# Side-chain swaps in a minibinder against CyaY

The target was the iron-sulfur cluster assembly protein CyaY from Buchnera aphidicola.

Target sequence: MKINQSNFNIIYNKILFNIENYLDNFNSKNDIDYENNYQMMIISFSKTNKIIISKQESLKQIWLATRDNGYHFNYQNSNWICNRSKRNFWSILEESFYLQGKEKVNFKKFLK

Starting binder sequence: MRKKVEDLTDEEYDERLEKAVEKAAKKFGMPEDYVLFLIWAARGDSEESLEVLEEKLKELGVDVSAEEFFKQFEEFLQ

Co-folded model of the target and the binder:
Amino acid sequence: MKINQSNFNIIYNKILFNIENYLDNFNSKNDIDYENNYQMMIISFSKTNKIIISKQESLKQIWLATRDNGYHFNYQNSNWICNRSKRNFWSILEESFYLQGKEKVNFKKFLK
Amino acid sequence: MRKKVEDLTDEEYDERLEKAVEKAAKKFGMPEDYVLFLIWAARGDSEESLEVLEEKLKELGVDVSAEEFFKQFEEFLQ
Repeated sequence: MKINQSNFNIIYNKILFNIENYLDNFNSKNDIDYENNYQMMIISFSKTNKIIISKQESLKQIWLATRDNGYHFNYQNSNWICNRSKRNFWSILEESFYLQGKEKVNFKKFLK
Repeated sequence: MRKKVEDLTDEEYDERLEKAVEKAAKKFGMPEDYVLFLIWAARGDSEESLEVLEEKLKELGVDVSAEEFFKQFEEFLQ
């Protein structure tokens, strides 16, 4: 399936829904808060320890802002692939939860 | 005796980061989470990332370049 403006937002919102549903059912060791506002989804481990997900609609990209790096993902073959590292979104998000949140999550079910 | 940012423990850095984010949010009139987004989203990336950040600053009504934004943030972090 090719991505366009009409399906980009649907695909993006589905990703956010999956993250929210996972976190709602996840038995975390520490408190994890999330919020989804007009411009971004913010996952908080503390006041400055956060993971931020944003859409860049004009580029049809997902941006992931973490303490260590910013990642920009393009849609390729039904996956979201980082343009620099070629790693997929879910793998990088798992790593970010481990490094920043000290939480072991498993997002492998979202890979297709 | 003021430690350099590169010599801080993780906890000391987080305290400095919190204060720098508060100062930048107040100076530029934006939410603190948006400040964090701007400083982290372009890490390790190119001129294209700066162009997107310039656009985001304009959308917020913030009349500075992305480069000036980052320079000011670094001054707050010291």

All structures and outcomes here were computed predictions, and none was confirmed by experiment.

## F37W+A41M

F37W+A41M, in the binder's second helix, strengthened the modelled interaction and became the current lead. W37 kept the phenylalanine's packing against target M40, I52 and W63, and added a hydrogen bond to target S54. M41 lost a backbone hydrogen bond to target H72 but reached beyond W63 to A65 and G70. Both larger side chains plausibly covered the target's sheet better, though their contributions were not separated.

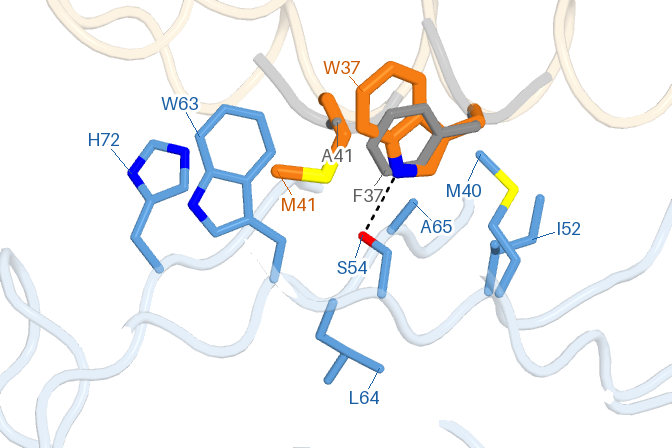
F37W+A41M near target M40, S54 and W63, with old side chains gray, new ones orange and target residues blue. Each close-up shows one of several predicted models, with close polar atoms joined by dashes; the text counts only contacts that most of the models share.

## D14Y+W40S

Predicted binding was about the same with D14Y+W40S, which was not kept. In helix 1, Y14 replaced a salt bridge to target R67 with packing. In helix 2, S40 lost the tryptophan's contacts with target K50 and R67, but still touched A65, kept the backbone hydrogen bond to G70 and bonded to the T66 backbone. The new contacts may have offset the missing ring.

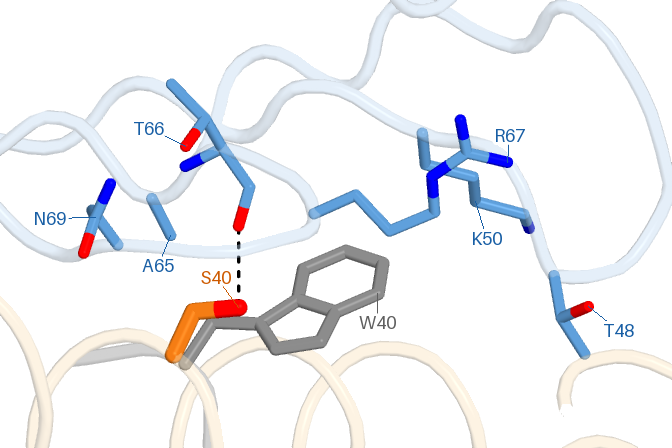
W40S beside target K50, A65, T66 and R67.

## D10E+R43K

D10E+R43K was expected to enhance affinity, and both swaps were carried forward. In helix 1, D10 had lacked a steady partner, whereas the longer E10 formed a salt bridge with target R67. In helix 2, K43 stayed against target N69 but lost the arginine's hydrogen bond to the R67 backbone. The new charge pair may have helped, although it came and went in later models.

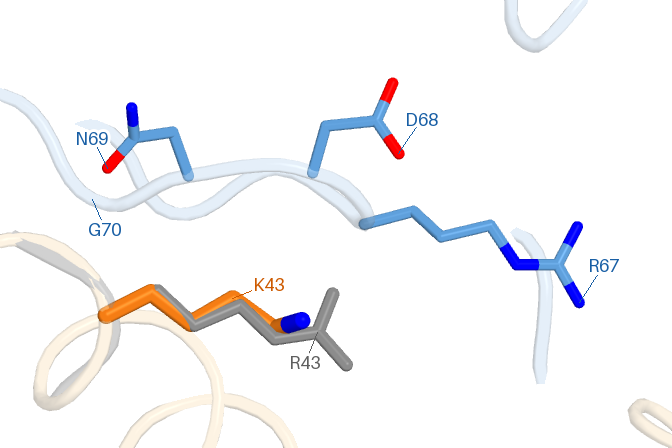
R43K beside target R67, D68 and N69.

## D45A

With D45A, in the loop after helix 2, predicted binding was stronger, and this mutant became the current lead. A backbone hydrogen bond to target R84 disappeared and A45 only grazed target H72, but binder S49 now settled against that histidine. Removing a carboxylate, which is costly to strip of water, may have let the surfaces meet more closely.

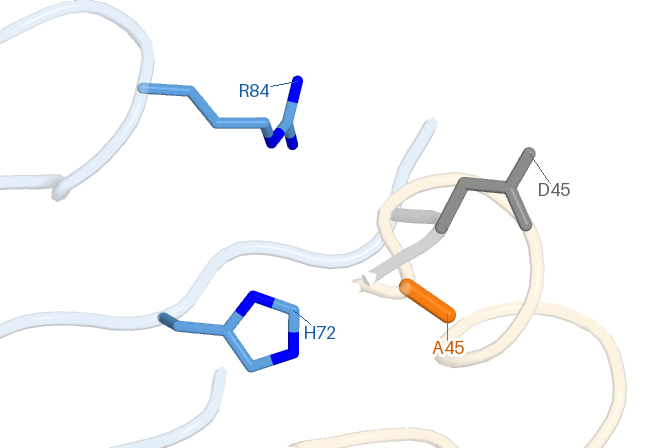
D45A with target H72 and R84.

## L17I+L53A

The modelled interaction became much weaker with L17I+L53A. L17 in helix 1 had rested on target T48, and L53 in helix 3 on target W63; neither replacement held a steady contact. Binder M41, E48 and S49 also lost packing on target H72, L59 and W63, respectively. One or both leucines probably helped seat the helices, and polar contacts gained elsewhere did not compensate.

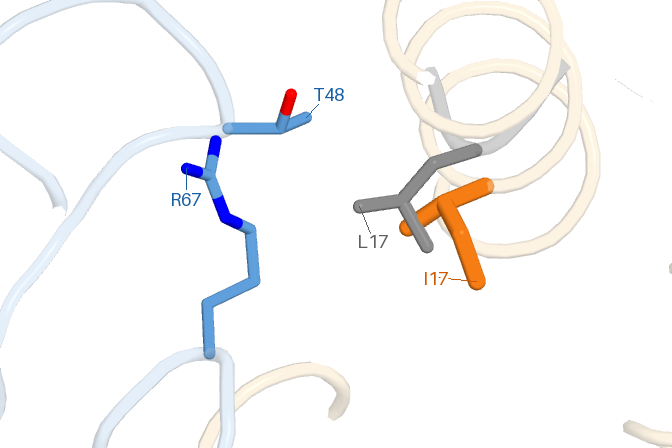
L17I near target T48 and R67.

## S49W

S49W, a single swap in helix 3, was expected to reduce affinity sharply. Like the serine, the tryptophan touched target W63 and H72, but binder M41 lost target H72 and binder E48 lost target L59. The site seemed too tight for a large ring, which displaced neighboring contacts without finding new partners.

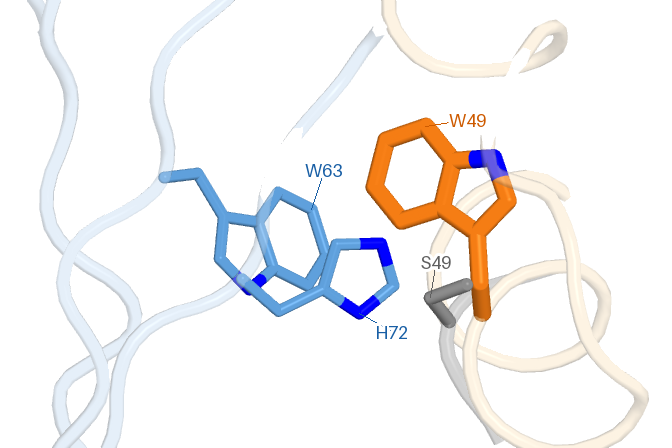
S49W with target W63 and H72.

## K56L+D63N

Predicted binding was weaker for K56L+D63N than for the current lead. K56 in helix 3 had only brushed target Q39 and Q56, and leucine made no steady contact. Binder loop position 63 had no steady partner before or after. These small contact changes did not explain the loss.

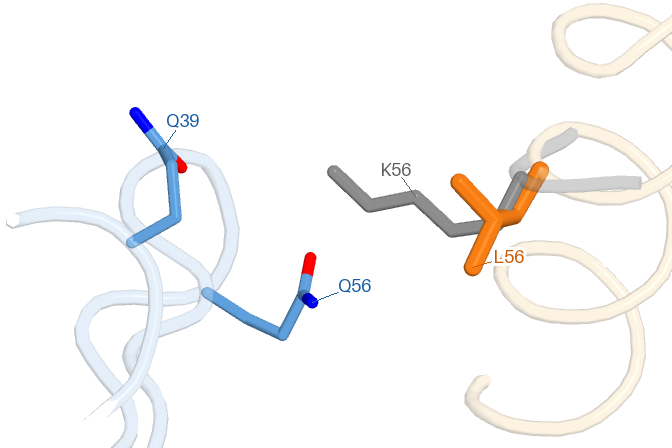
K56L near target Q39 and Q56.

## E32S

E32S left the modelled interaction essentially unchanged and was not adopted. The helix 2 glutamate had made only glancing contact with target K47, and serine made none that lasted. Despite their opposite charges, the pair apparently contributed little.

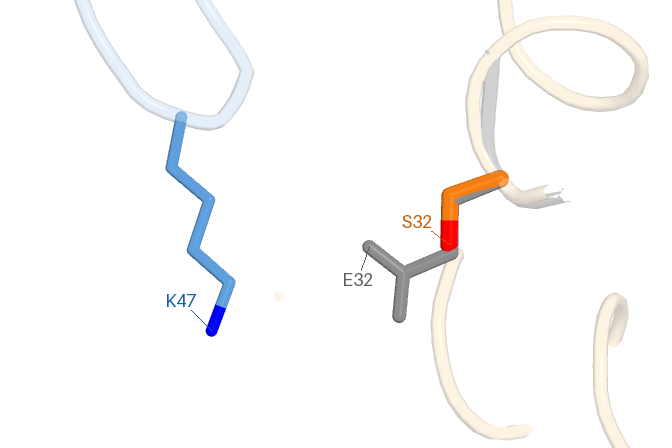
E32S near target K47.

## E22K+L36M

No clear change in affinity was expected from E22K+L36M, so the current lead stood. In helix 1, the charge reversal removed a salt bridge to target K47, which also lost contact with binder E18. In helix 2, M36 kept the leucine's contact with target K50 and added T48, while binder W40 and K43 gained packing. Gains and losses may have cancelled, or neither mattered much.

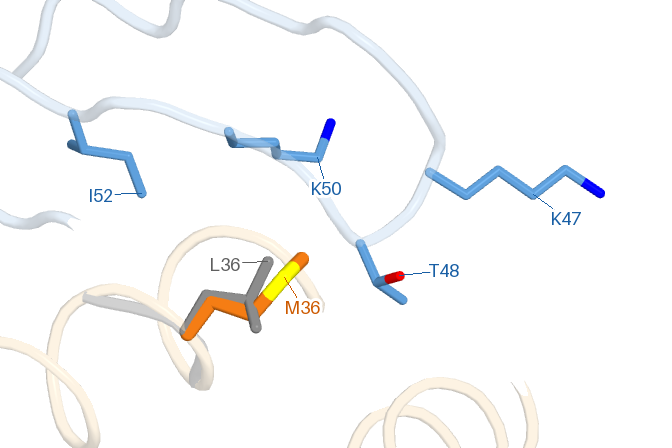
L36M beside target K47, T48 and K50.

## W40D+M41F

W40D+M41F made predicted binding far weaker. In the current lead, W40 lay against target K50 and A65 through R67, while M41 covered target W63, A65, G70 and H72. The mutant could not be placed reliably on the target, so its contacts were unknown. A charge and a rigid ring introduced into this closely packed patch were both plausible causes.

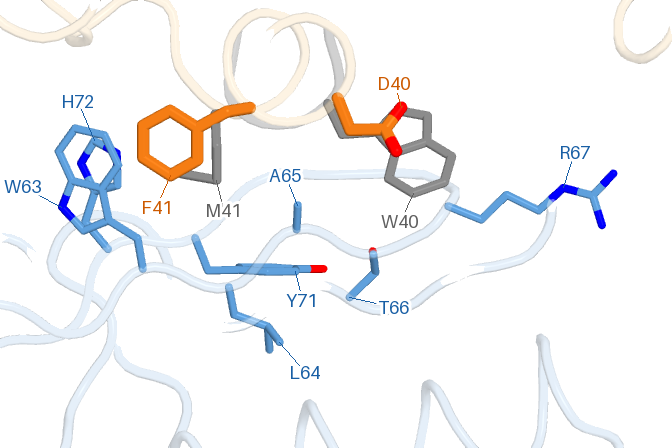
W40D+M41F with target W63, A65, R67 and H72.

## W37F+W40I

A large drop in predicted affinity followed W37F+W40I. F37 kept the hydrophobic contacts but could not hydrogen-bond to target S54. I40 touched target A65, T66 and N69, losing K50, R67 and the backbone bond to G70. Since serine had been tolerated at binder position 40 alongside D14Y, isoleucine's branched shape was a likelier problem than its smaller size, with W37F possibly adding to the cost.

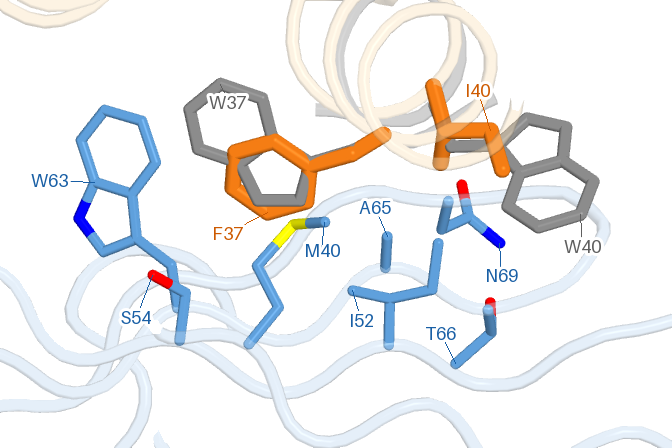
W37F+W40I among target I52, S54, W63, A65 and T66.

## L17V+L53V

L17V+L53V greatly weakened the modelled interaction. The shorter valines lost the leucines' contacts with target T48 and W63, respectively. Binder W40 also lost its backbone bond to target G70, and binder D33 and M41 lost packing. As with L17I+L53A, the effects spread across the interface, suggesting a supporting role for at least one leucine.

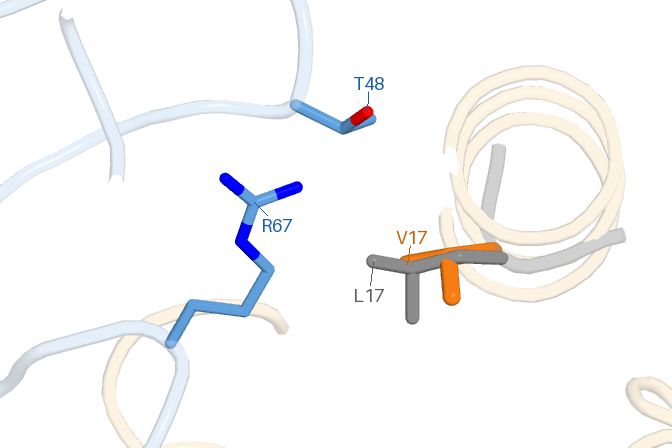
L17V near target T48 and R67.

## D33E+M41V

The D33E+M41V mutant was expected to reduce affinity. In helix 2, E33 lost the aspartate's salt bridge to target K50 while staying near the like charge of target E35. V41 kept target W63 and formed a backbone hydrogen bond to H72, but no longer reached A65 or G70. Either the poorer charge balance or the shorter reach could have been responsible.

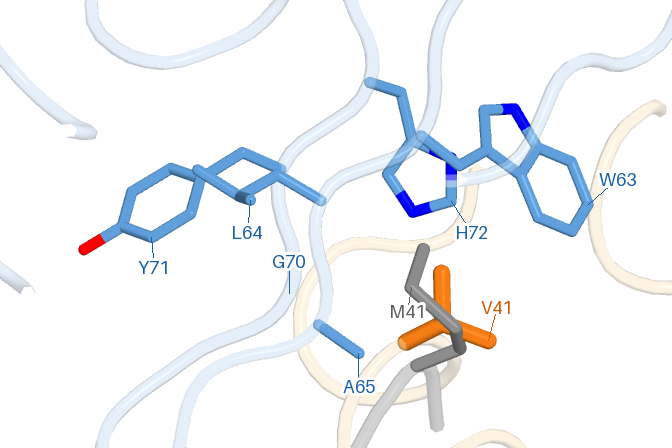
M41V beside target W63, A65, G70 and H72.

## W37L+M41T

Predicted binding was much weaker with W37L+M41T. L37 still touched target I52 and S54, but gave up M40, W63 and the hydrogen bond. T41 retained target W63 and H72 while losing A65 and G70. Shrinking both side chains probably left the hydrophobic face of the sheet poorly covered.

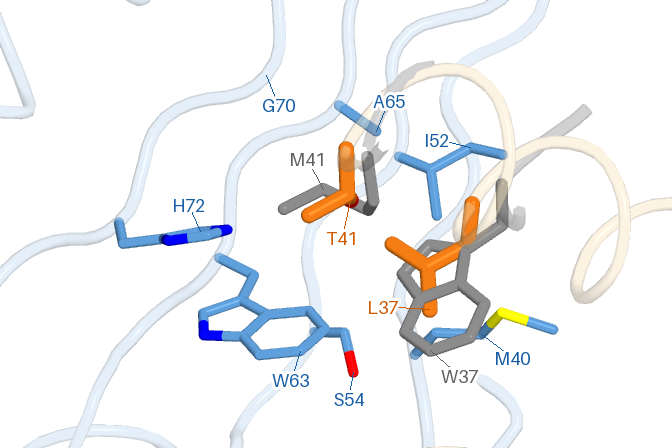
W37L+M41T among target M40, I52, W63 and A65.

## K43I

On its own, K43I weakened the modelled interaction. Isoleucine lay against target N69 as lysine had, and binder E10 regained its salt bridge to target R67, so the contacts offered no clear explanation. A flexible, positive side chain may better suit this polar target loop, which includes the acidic D68.

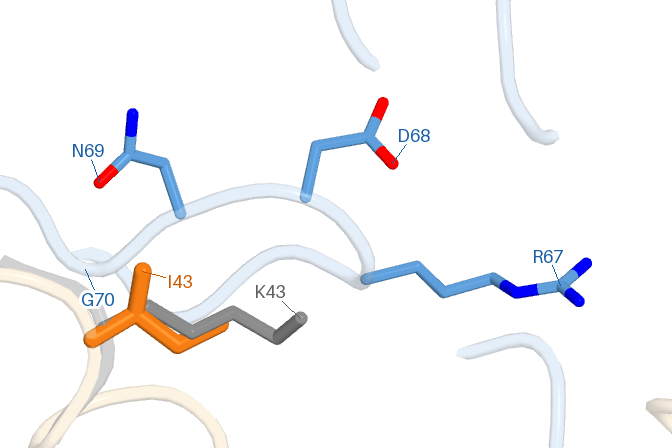
K43I beside target R67, D68 and N69.

## W37F+M41G

W37F+M41G was expected to reduce affinity substantially. F37 again lacked the hydrogen bond to target S54. Glycine removed all of the methionine's packing, leaving only a backbone hydrogen bond to target H72, and binder E48 and S49 each lost a contact. Besides leaving a gap, glycine may have made helix 2 less stable.

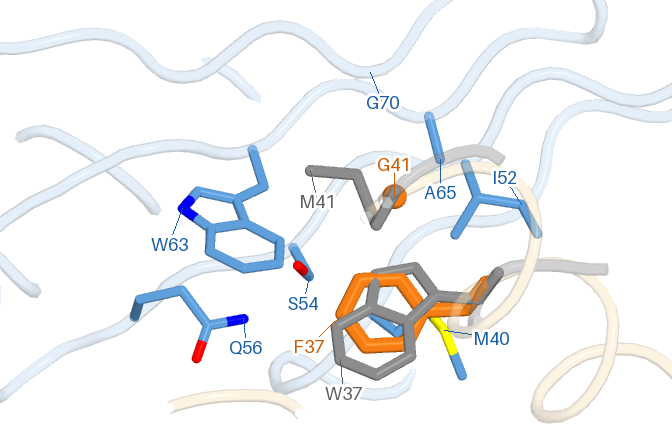
W37F+M41G among target S54, W63, A65 and G70.

## W37F+E48M

The modelled interaction got weaker with W37F+E48M. In helix 3, M48 touched target L59 just as the glutamate had. F37 preserved the packing but not the bond to target S54, and binder S49 lost target H72. This fitted a preference for tryptophan at position 37, although a cost from E48M could not be excluded.

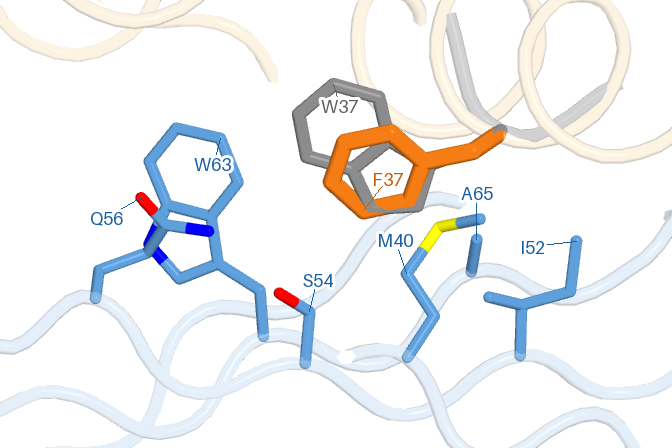
W37F beside target M40, I52, S54 and W63.

## Y34S

Predicted binding held steady with Y34S, and the current lead was retained. The helix 2 tyrosine had leaned on target M40, whereas serine found no steady partner. That contact appeared dispensable, perhaps because binder W37 also covered the same methionine.

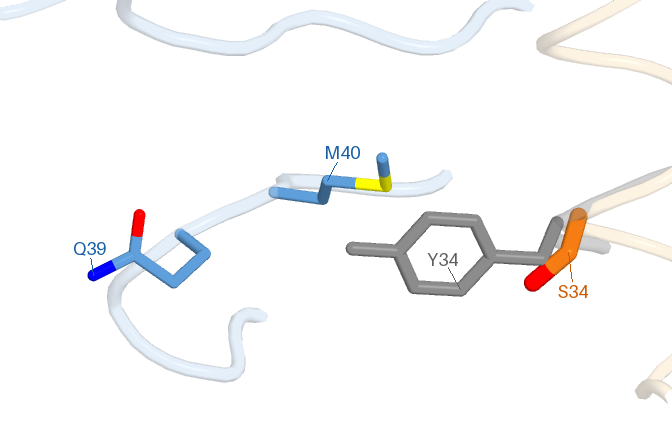
Y34S near target Q39 and M40.

## W40D+E48Y

For W40D+E48Y, predicted binding was far weaker. D40 kept target A65, T66 and the backbone bond to G70, but lost K50 and R67 and formed no salt bridge with either. Y48 maintained the contact with target L59. An unpaired carboxylate at the interface was a plausible cause in both W40D mutants, though neither isolated that swap.

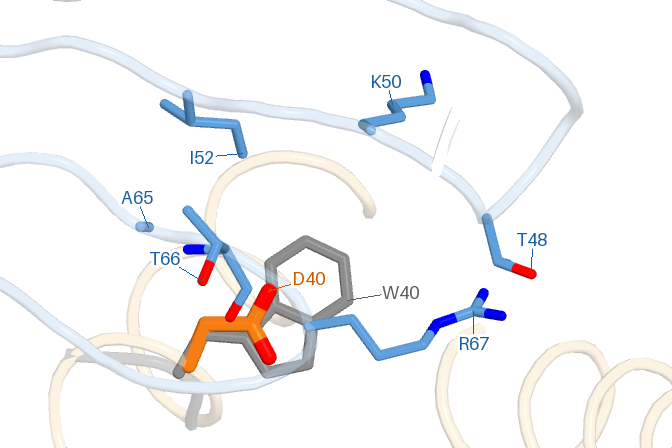
W40D beside target K50, A65, T66 and R67.

## D10E+F37W+A41M+R43K+D45A

The best design overall carried D10E+F37W+A41M+R43K+D45A. Its predicted binding was far stronger than that of the starting binder, and its interface was modelled with confidence.

Final binder sequence: MRKKVEDLTEEEYDERLEKAVEKAAKKFGMPEDYVLWLIWMAKGASEESLEVLEEKLKELGVDVSAEEFFKQFEEFLQ

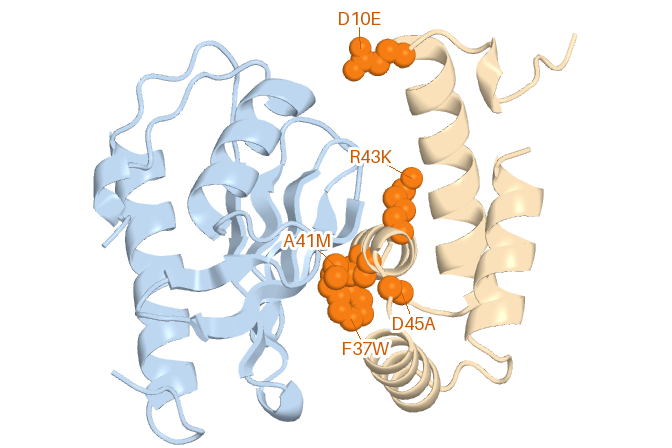
The final complex, with the target pale blue, the binder pale orange and side chains that differ from the start as orange spheres.

The predictions favored a binder whose second helix laid large hydrophobic side chains across the CyaY sheet. Tryptophan at binder position 37 covered target M40, I52 and W63 while hydrogen-bonding to S54, and a long, flexible methionine at 41 spanned target W63, A65, G70 and H72. Binder position 40 suited tryptophan, though serine was tolerated alongside D14Y.

Around that center, the models preferred lysine over isoleucine at binder position 43, alanine over aspartate at 45, and a small serine at 49. They also favored keeping the leucines at 17 and 53 and, less certainly, D33 opposite target K50. Binder E32 and Y34 each accepted serine with little predicted effect.

The changes to avoid, by these predictions, were bulk at 49 and a branched hydrophobic residue at 43. Paired swaps also argued against shrinking 37 and 41, placing aspartate or isoleucine at 40, replacing both leucines, and K56L+D63N.